# A minibinder on the strands of a SnoaL-like protein

An asparagine sits amid the β-strands of this site, a polar side chain with leucines and valines to one side and arginines to the other. The target is a SnoaL-like protein from Actinomycetes, possibly a single domain of it, and the binder has 68 residues.

Target: MTEPAASPRLTESLLPYHEVHRIHDAYAELLDGGEHERWLELFTADATLTVGKEVYSGQDGIRRFLAARKPHAGRHLTGPPIFVAGTIDHCLVQANFLALQYTDTGLVVKATGRYHDELRIDGGRWRIAARTVRIGGKP

Starting binder: MSLSSEYSKNPDEAIDFLEFVVKAYKKVFKGNEQMKKDIKELARDILKKFPDSPDVKKAVEKAFKELQ

Predicted structure:
Amino acid sequence: MTEPAASPRLTESLLPYHEVHRIHDAYAELLDGGEHERWLELFTADATLTVGKEVYSGQDGIRRFLAARKPHAGRHLTGPPIFVAGTIDHCLVQANFLALQYTDTGLVVKATGRYHDELRIDGGRWRIAARTVRIGGKP
Amino acid sequence: MSLSSEYSKNPDEAIDFLEFVVKAYKKVFKGNEQMKKDIKELARDILKKFPDSPDVKKAVEKAFKELQ
């Protein structure tokens, strides 16, 4: 017995749209606002965050991501969640994003990309178990 | 910065991205002529990439109307 039985696939009416939307909004707002401890609570204890070729594992690894970030005047916009697969307690979700920067001449798009998220219920709450950030729009 | 990207692997993903950036324009970039130009360029690139998709054609037409 190597794997438990898979949870039933979610129908569209059972997809956790509101919870995923809330997590995506909170991720952007807390990160952009520097609320790092609350931002870290969005992740499971063993979560991974992959940005380009860099992989940050666990809470300590994800804190290293925070420490490596350069402060800048900017914010993220996240598009609607796109459900790839899911059960009542586990889902794979994607979302488009724009990384925006305030400049002397106005607001500009610094980067575009797509999040590939694995989310699961952990301690009664949906949390990010893995996020891979695919950055696009590079020259 | 080009908005075109390899994220447009299929017509549905291209449409999703186009709709997202048009919504972003209306929300935070309204009146920004460079952003409008970049989105129109994206729309043309998507149409060129998926020339046989009626859904892409519809989405591109809608985007041009919304950007007017």

All structures and binding effects here are model predictions, and experiments might show otherwise. Each design is made from, and compared with, the best so far, called the reference.

## The loop between the helices

F29Y is predicted to weaken binding sharply. Binder F29 rests against target L100, L107, V108 and V109, whereas the tyrosine design has no reliable pose. A hydroxyl is probably costly among these nonpolar side chains. F29 stays.

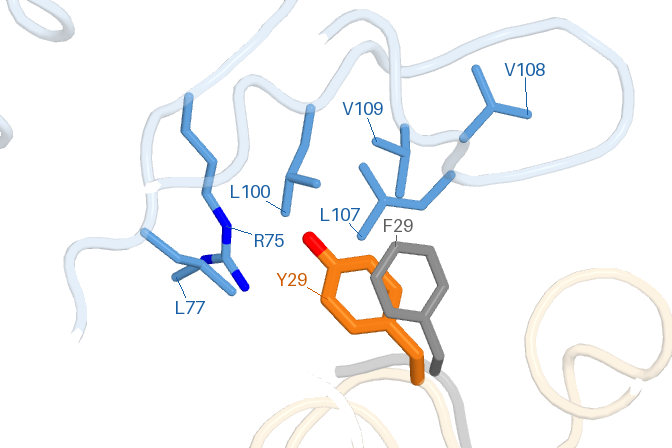
F29Y laid onto the earlier pose near target L100 and L107 to V109, with the old side chain gray, the new one orange and target residues blue. Dashes in these pictures mark polar contacts in a single prediction; the text goes by what most predictions agree on, which may be fewer bonds.

## The N-terminal loop

The Y7F design is likely on par with the reference. The binder's ring trades contact with target G136 for contact with R114, so its hydroxyl appears dispensable. The reference is unchanged.

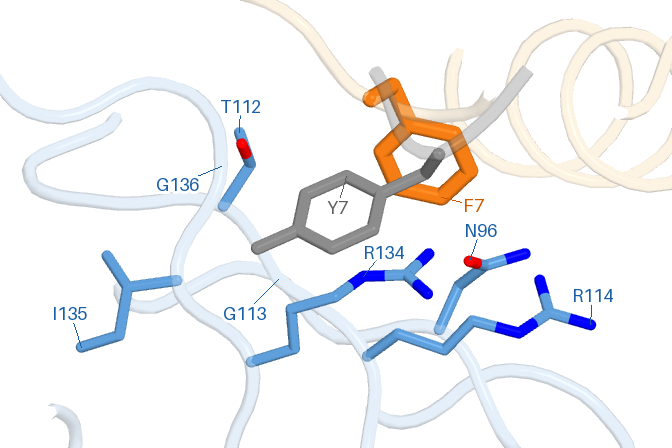
Y7F near target R114 and G136.

Introduced together, E6D and Y7M are a predicted improvement. Binder E6 only grazes target R134, while the shorter D6 hydrogen-bonds to T112 and lies against G136. Binder M7 gives up the tyrosine's G136 contact and finds no steady partner. Binder D16 also gains a hydrogen bond to target N96 and a salt bridge with R114. These polar links may explain the gain, though neither swap can be credited alone. This design becomes the reference.

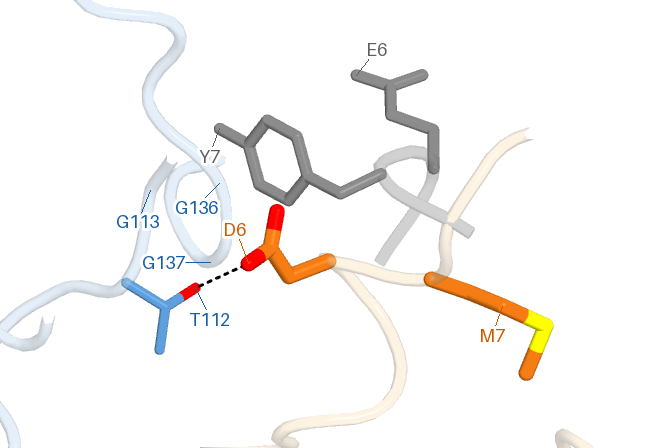
E6D and Y7M near target T112 and G136, with the old binder laid onto the new pose.

## Helix 1 and its flanks

E13S yields a much looser binder in the model. Binder E13 lies against target R114 and forms a salt bridge with R134; with serine, no dependable pose emerges. Serine presumably offers neither the reach nor the charge for these arginines. E13 is kept.

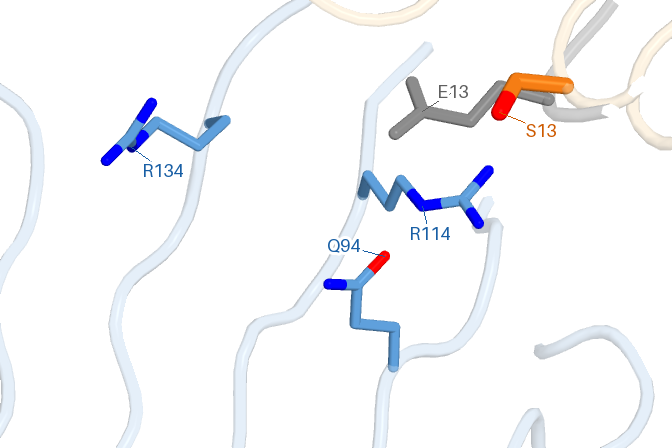
E13S near target R114 and R134.

F17L is computed to be strongly unfavorable. Binder F17 covers target N96 and T112, and the leucine design cannot be placed with confidence. A flat ring may fit over these small polar residues better than a branched chain does. The swap is dropped.

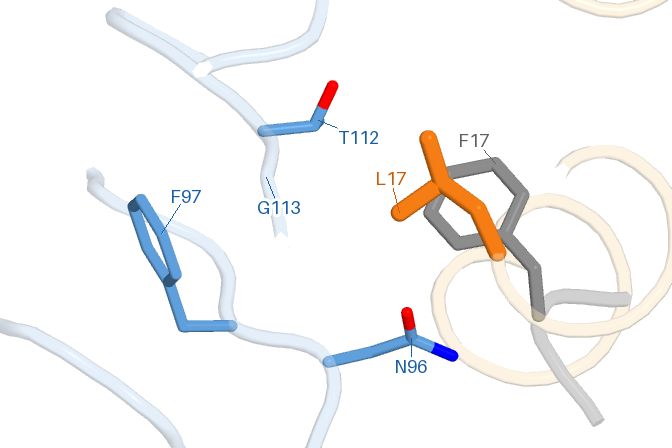
F17L near target N96 and T112.

With L3Y and M35W, the binder may well bind far less avidly. Binder Y3 settles on target T112, which L3 only brushes, and W35 in helix 2 adds target L98 to the methionine's V109 contact. But the pose shifts: binder D16 loses its hydrogen bond to N96, V28 leaves L107, and F29 leaves V108. The added bulk seems to disturb the existing fit, and neither swap is kept.

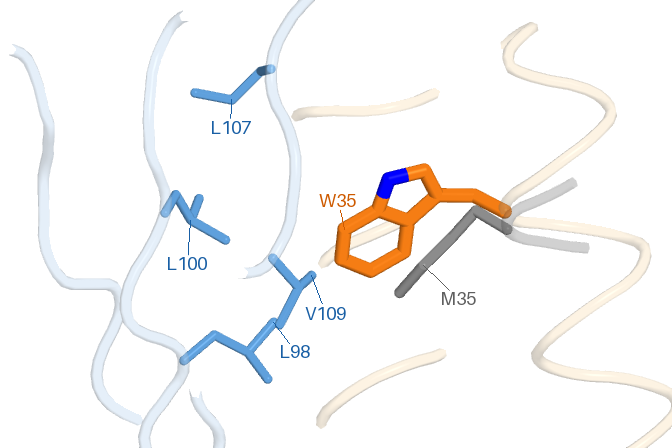
M35W near target L98 and V109.

For L3Y paired with E13D, predicted binding worsens greatly. Binder L3's light touch on target T112 and E13's contacts with R114 and R134 give way to an uncertain pose. Aspartate keeps the charge but may fall short of the arginines, although L3Y could also be responsible. The reference stands.

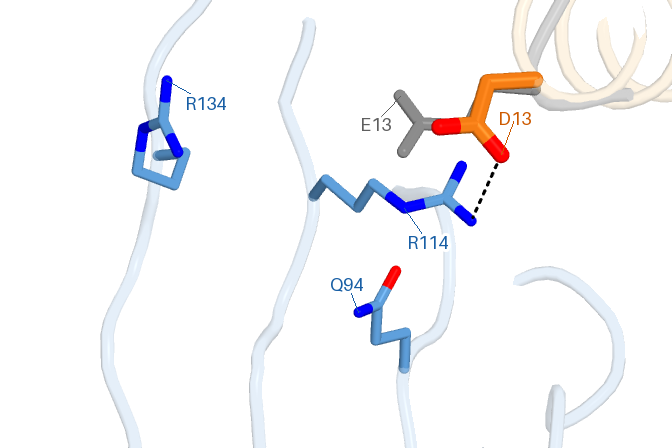
E13D near target R114 and R134.

The F20M design is likely much looser than the reference. Binder F20 spans target L77, T78, G79, N96, F97 and L98, and methionine leaves the model without a convincing pose. Glycine's lack of a side chain plausibly makes room for a broad ring, which a flexible chain replaces poorly. F20 remains.

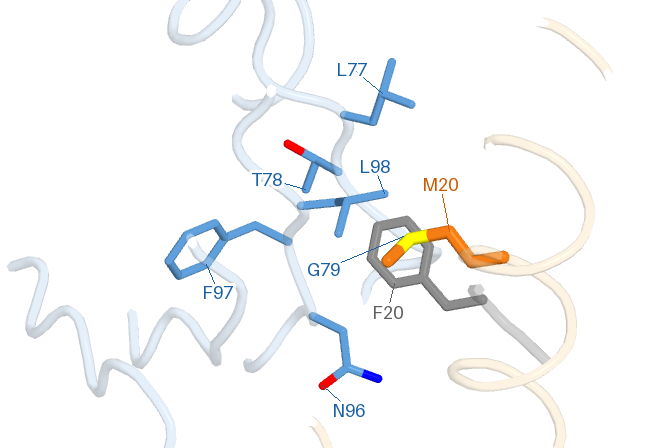
F20M near target L77 to G79 and N96 to L98.

S5I with E13D is a large predicted setback. Binder S5 scarcely meets target G137 in the reference, while E13 engages R114 and R134; the new design has no trustworthy pose. Both designs containing E13D fare badly, which casts suspicion on the shorter acid without isolating it. Both swaps are discarded.

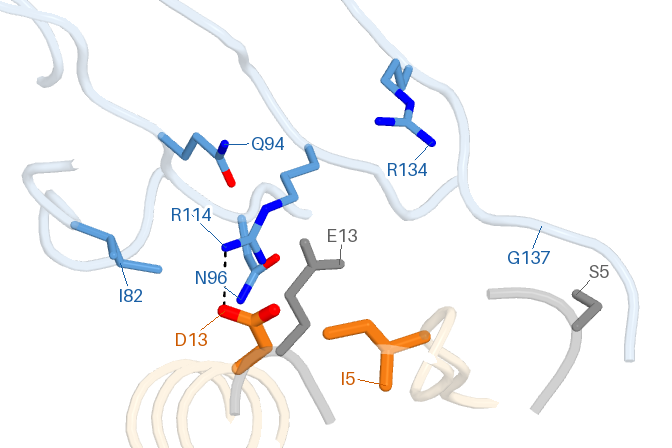
S5I and E13D near target R114, R134 and G137.

F20L and A24G together give a far weaker binder in the model. The reference has binder F20 across the target strands and A24 just reaching L77 and L98, but this design's placement is unresolved. Leucine covers less area and glycine tends to destabilize helices, so either could contribute. Neither carries forward.

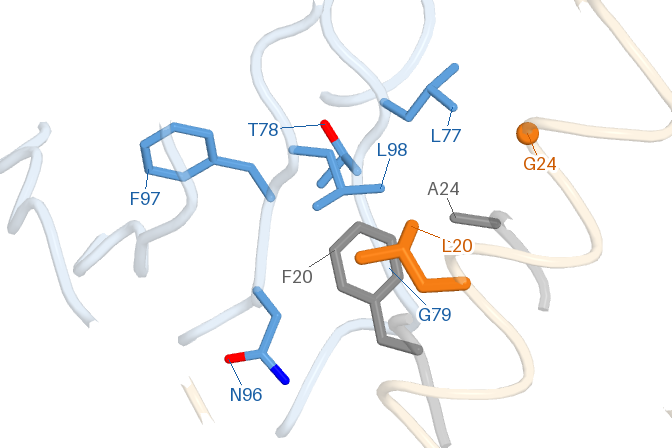
F20L and A24G near target L77, G79 and L98.

V28Y is predicted to be unfavorable. Binder V28 touches target L77 and L107, and tyrosine keeps both while adding R75. The contacts do not explain the decline, and valine stays.

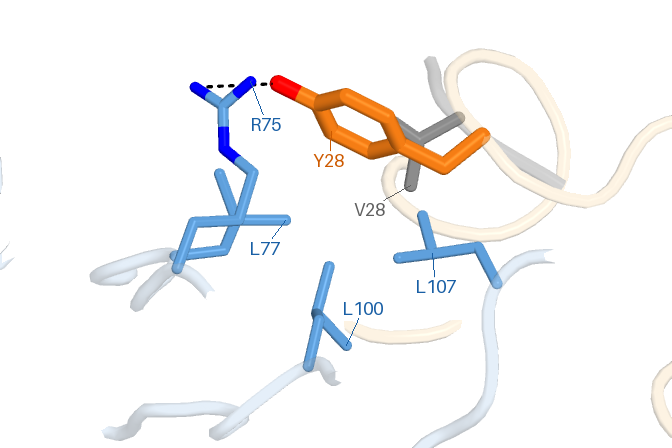
V28Y near target R75, L77 and L107.

With F17N, the binder is expected to hold the target much less tightly. The binder ring's contact with target N96 and T112 gives way to an ill-defined pose. A polar amide might seem suited to polar neighbors, but it probably covers too little of them. The reference keeps F17.

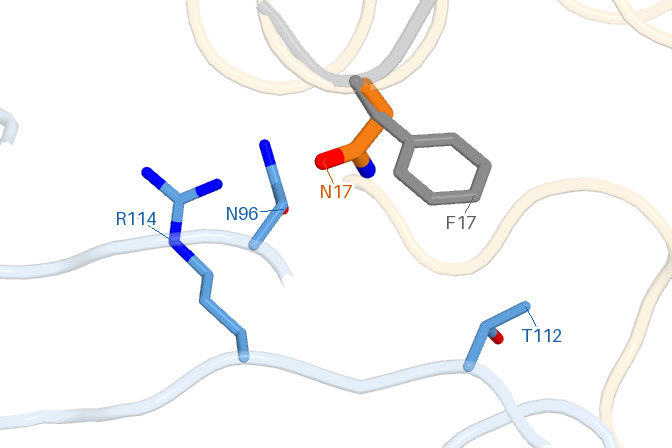
F17N laid onto the earlier pose near target N96 and T112.

When F17Y and F20L are combined, modelled binding falls steeply. Both binder phenylalanines normally meet target N96, and without them no reliable pose is found. Since F20 changes too, this does not show whether position 17 tolerates tyrosine. The pair is set aside.

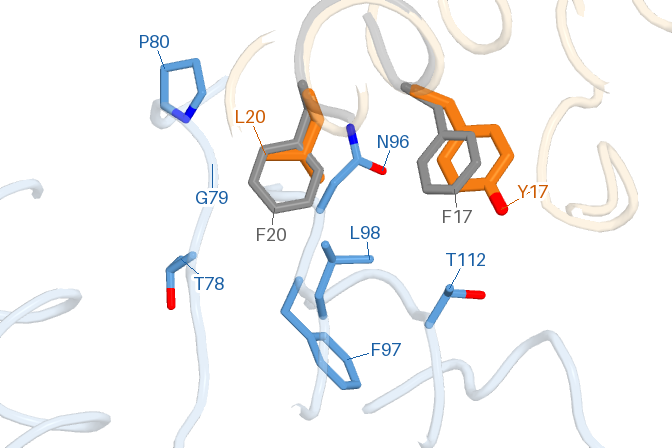
F17Y and F20L laid onto the earlier pose near target G79, N96 and T112.

The F17M design is likely far weaker than the reference. Methionine replaces the binder's ring over target N96 and T112, and the pose becomes uncertain. As with leucine, hydrophobicity alone appears insufficient. The reference is unchanged.

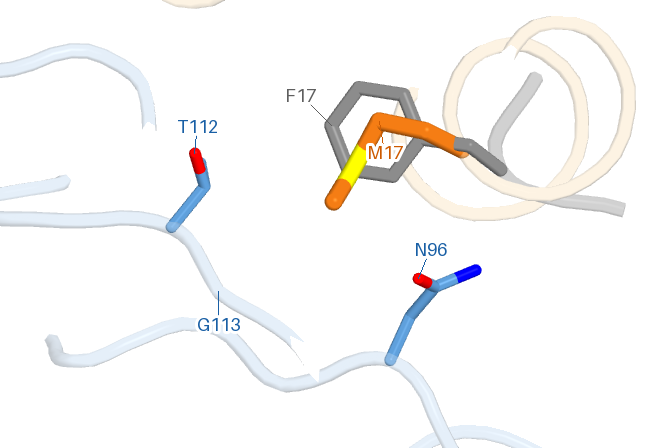
F17M near target N96 and T112.

## Around target R114

S8N is an improvement for predicted binding. Binder S8 has no lasting contact, whereas the longer N8 hydrogen-bonds to target R114. That arginine also gains a hydrogen bond to the binder's M7 backbone and a salt bridge with E13, and binder S5 settles against target G136. Binder D16 loses its polar links to N96 and R114. Gathering the loop and E13 around the arginine seems to outweigh that loss. This becomes the reference, retaining D6 and M7.

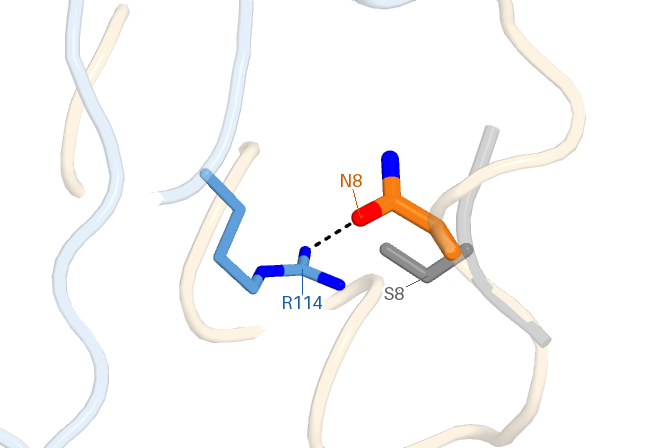
S8N beside target R114.

E13I produces a much looser binder in the model. Binder I13 still touches target R114 but cannot form the salt bridge. Binder M7 loses its backbone bond to R114 and its G113 contact, and S5 leaves G136. Binder D16 regains its links to N96 and R114, and D6 pairs with R134, apparently without compensating. As with serine, the missing carboxylate is a likely cause. E13 stays.

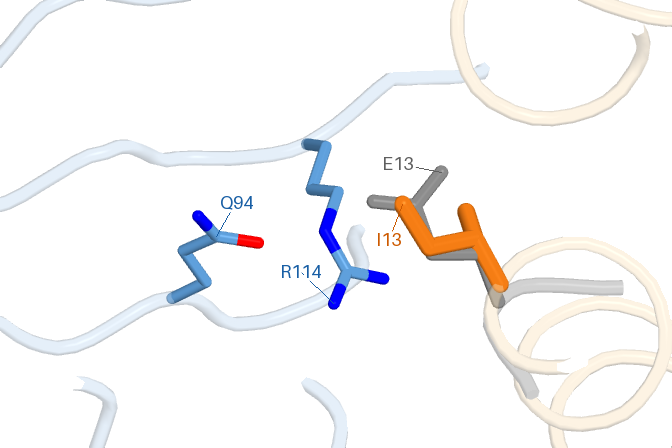
E13I near target Q94 and R114.

F17T is strongly unfavorable in the prediction. Binder F17's cover over target N96 and T112 is replaced by a small, β-branched side chain, and no credible pose results. This again suggests a need for the ring, so F17 is retained.

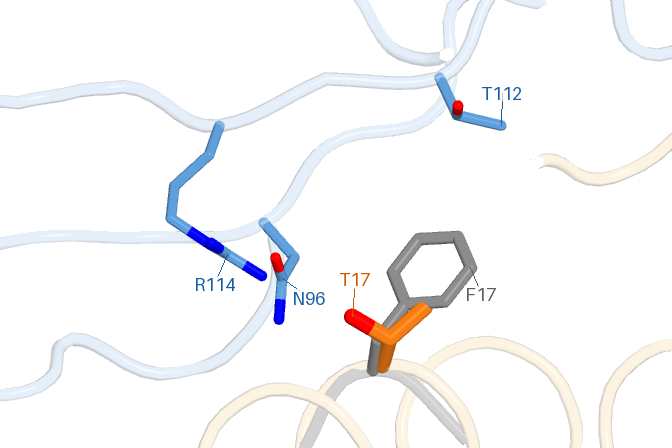
F17T laid onto the earlier pose near target N96 and T112.

## What the target favors

The best design carries E6D, Y7M and S8N. It is predicted to bind far better than the starting binder, with a confidently modelled interface.

Final binder: MSLSSDMNKNPDEAIDFLEFVVKAYKKVFKGNEQMKKDIKELARDILKKFPDSPDVKKAVEKAFKELQ

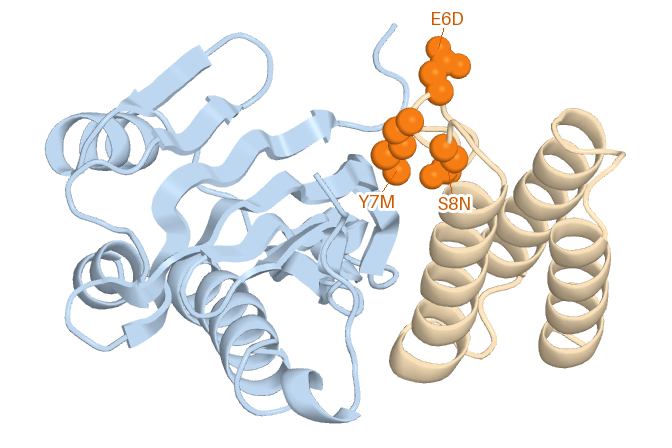
The final complex, target pale blue and binder pale orange, with side chains that differ from the start as orange spheres.

The predictions favor phenylalanine at three binder positions: F17 over target N96 and T112, F20 across L77 to G79 and N96 to L98, and F29 against L100, L107 and V109. At the nonpolar end, they prefer compact binder V28 to tyrosine and support keeping M35 on target V109, although tryptophan there is tested only alongside L3Y.

Target R114 appears to want polar partners: a glutamate at binder position 13, an asparagine at 8 and the backbone of M7, whose residue also lies along target T112 to R114 and G136.

The predictions argue against non-aromatic replacements at binder positions 17 and 20, a hydroxyl on the ring at 29, and removing the charge at 13 or, less certainly, shortening that side chain. Larger side chains that add contacts do not necessarily improve predicted binding.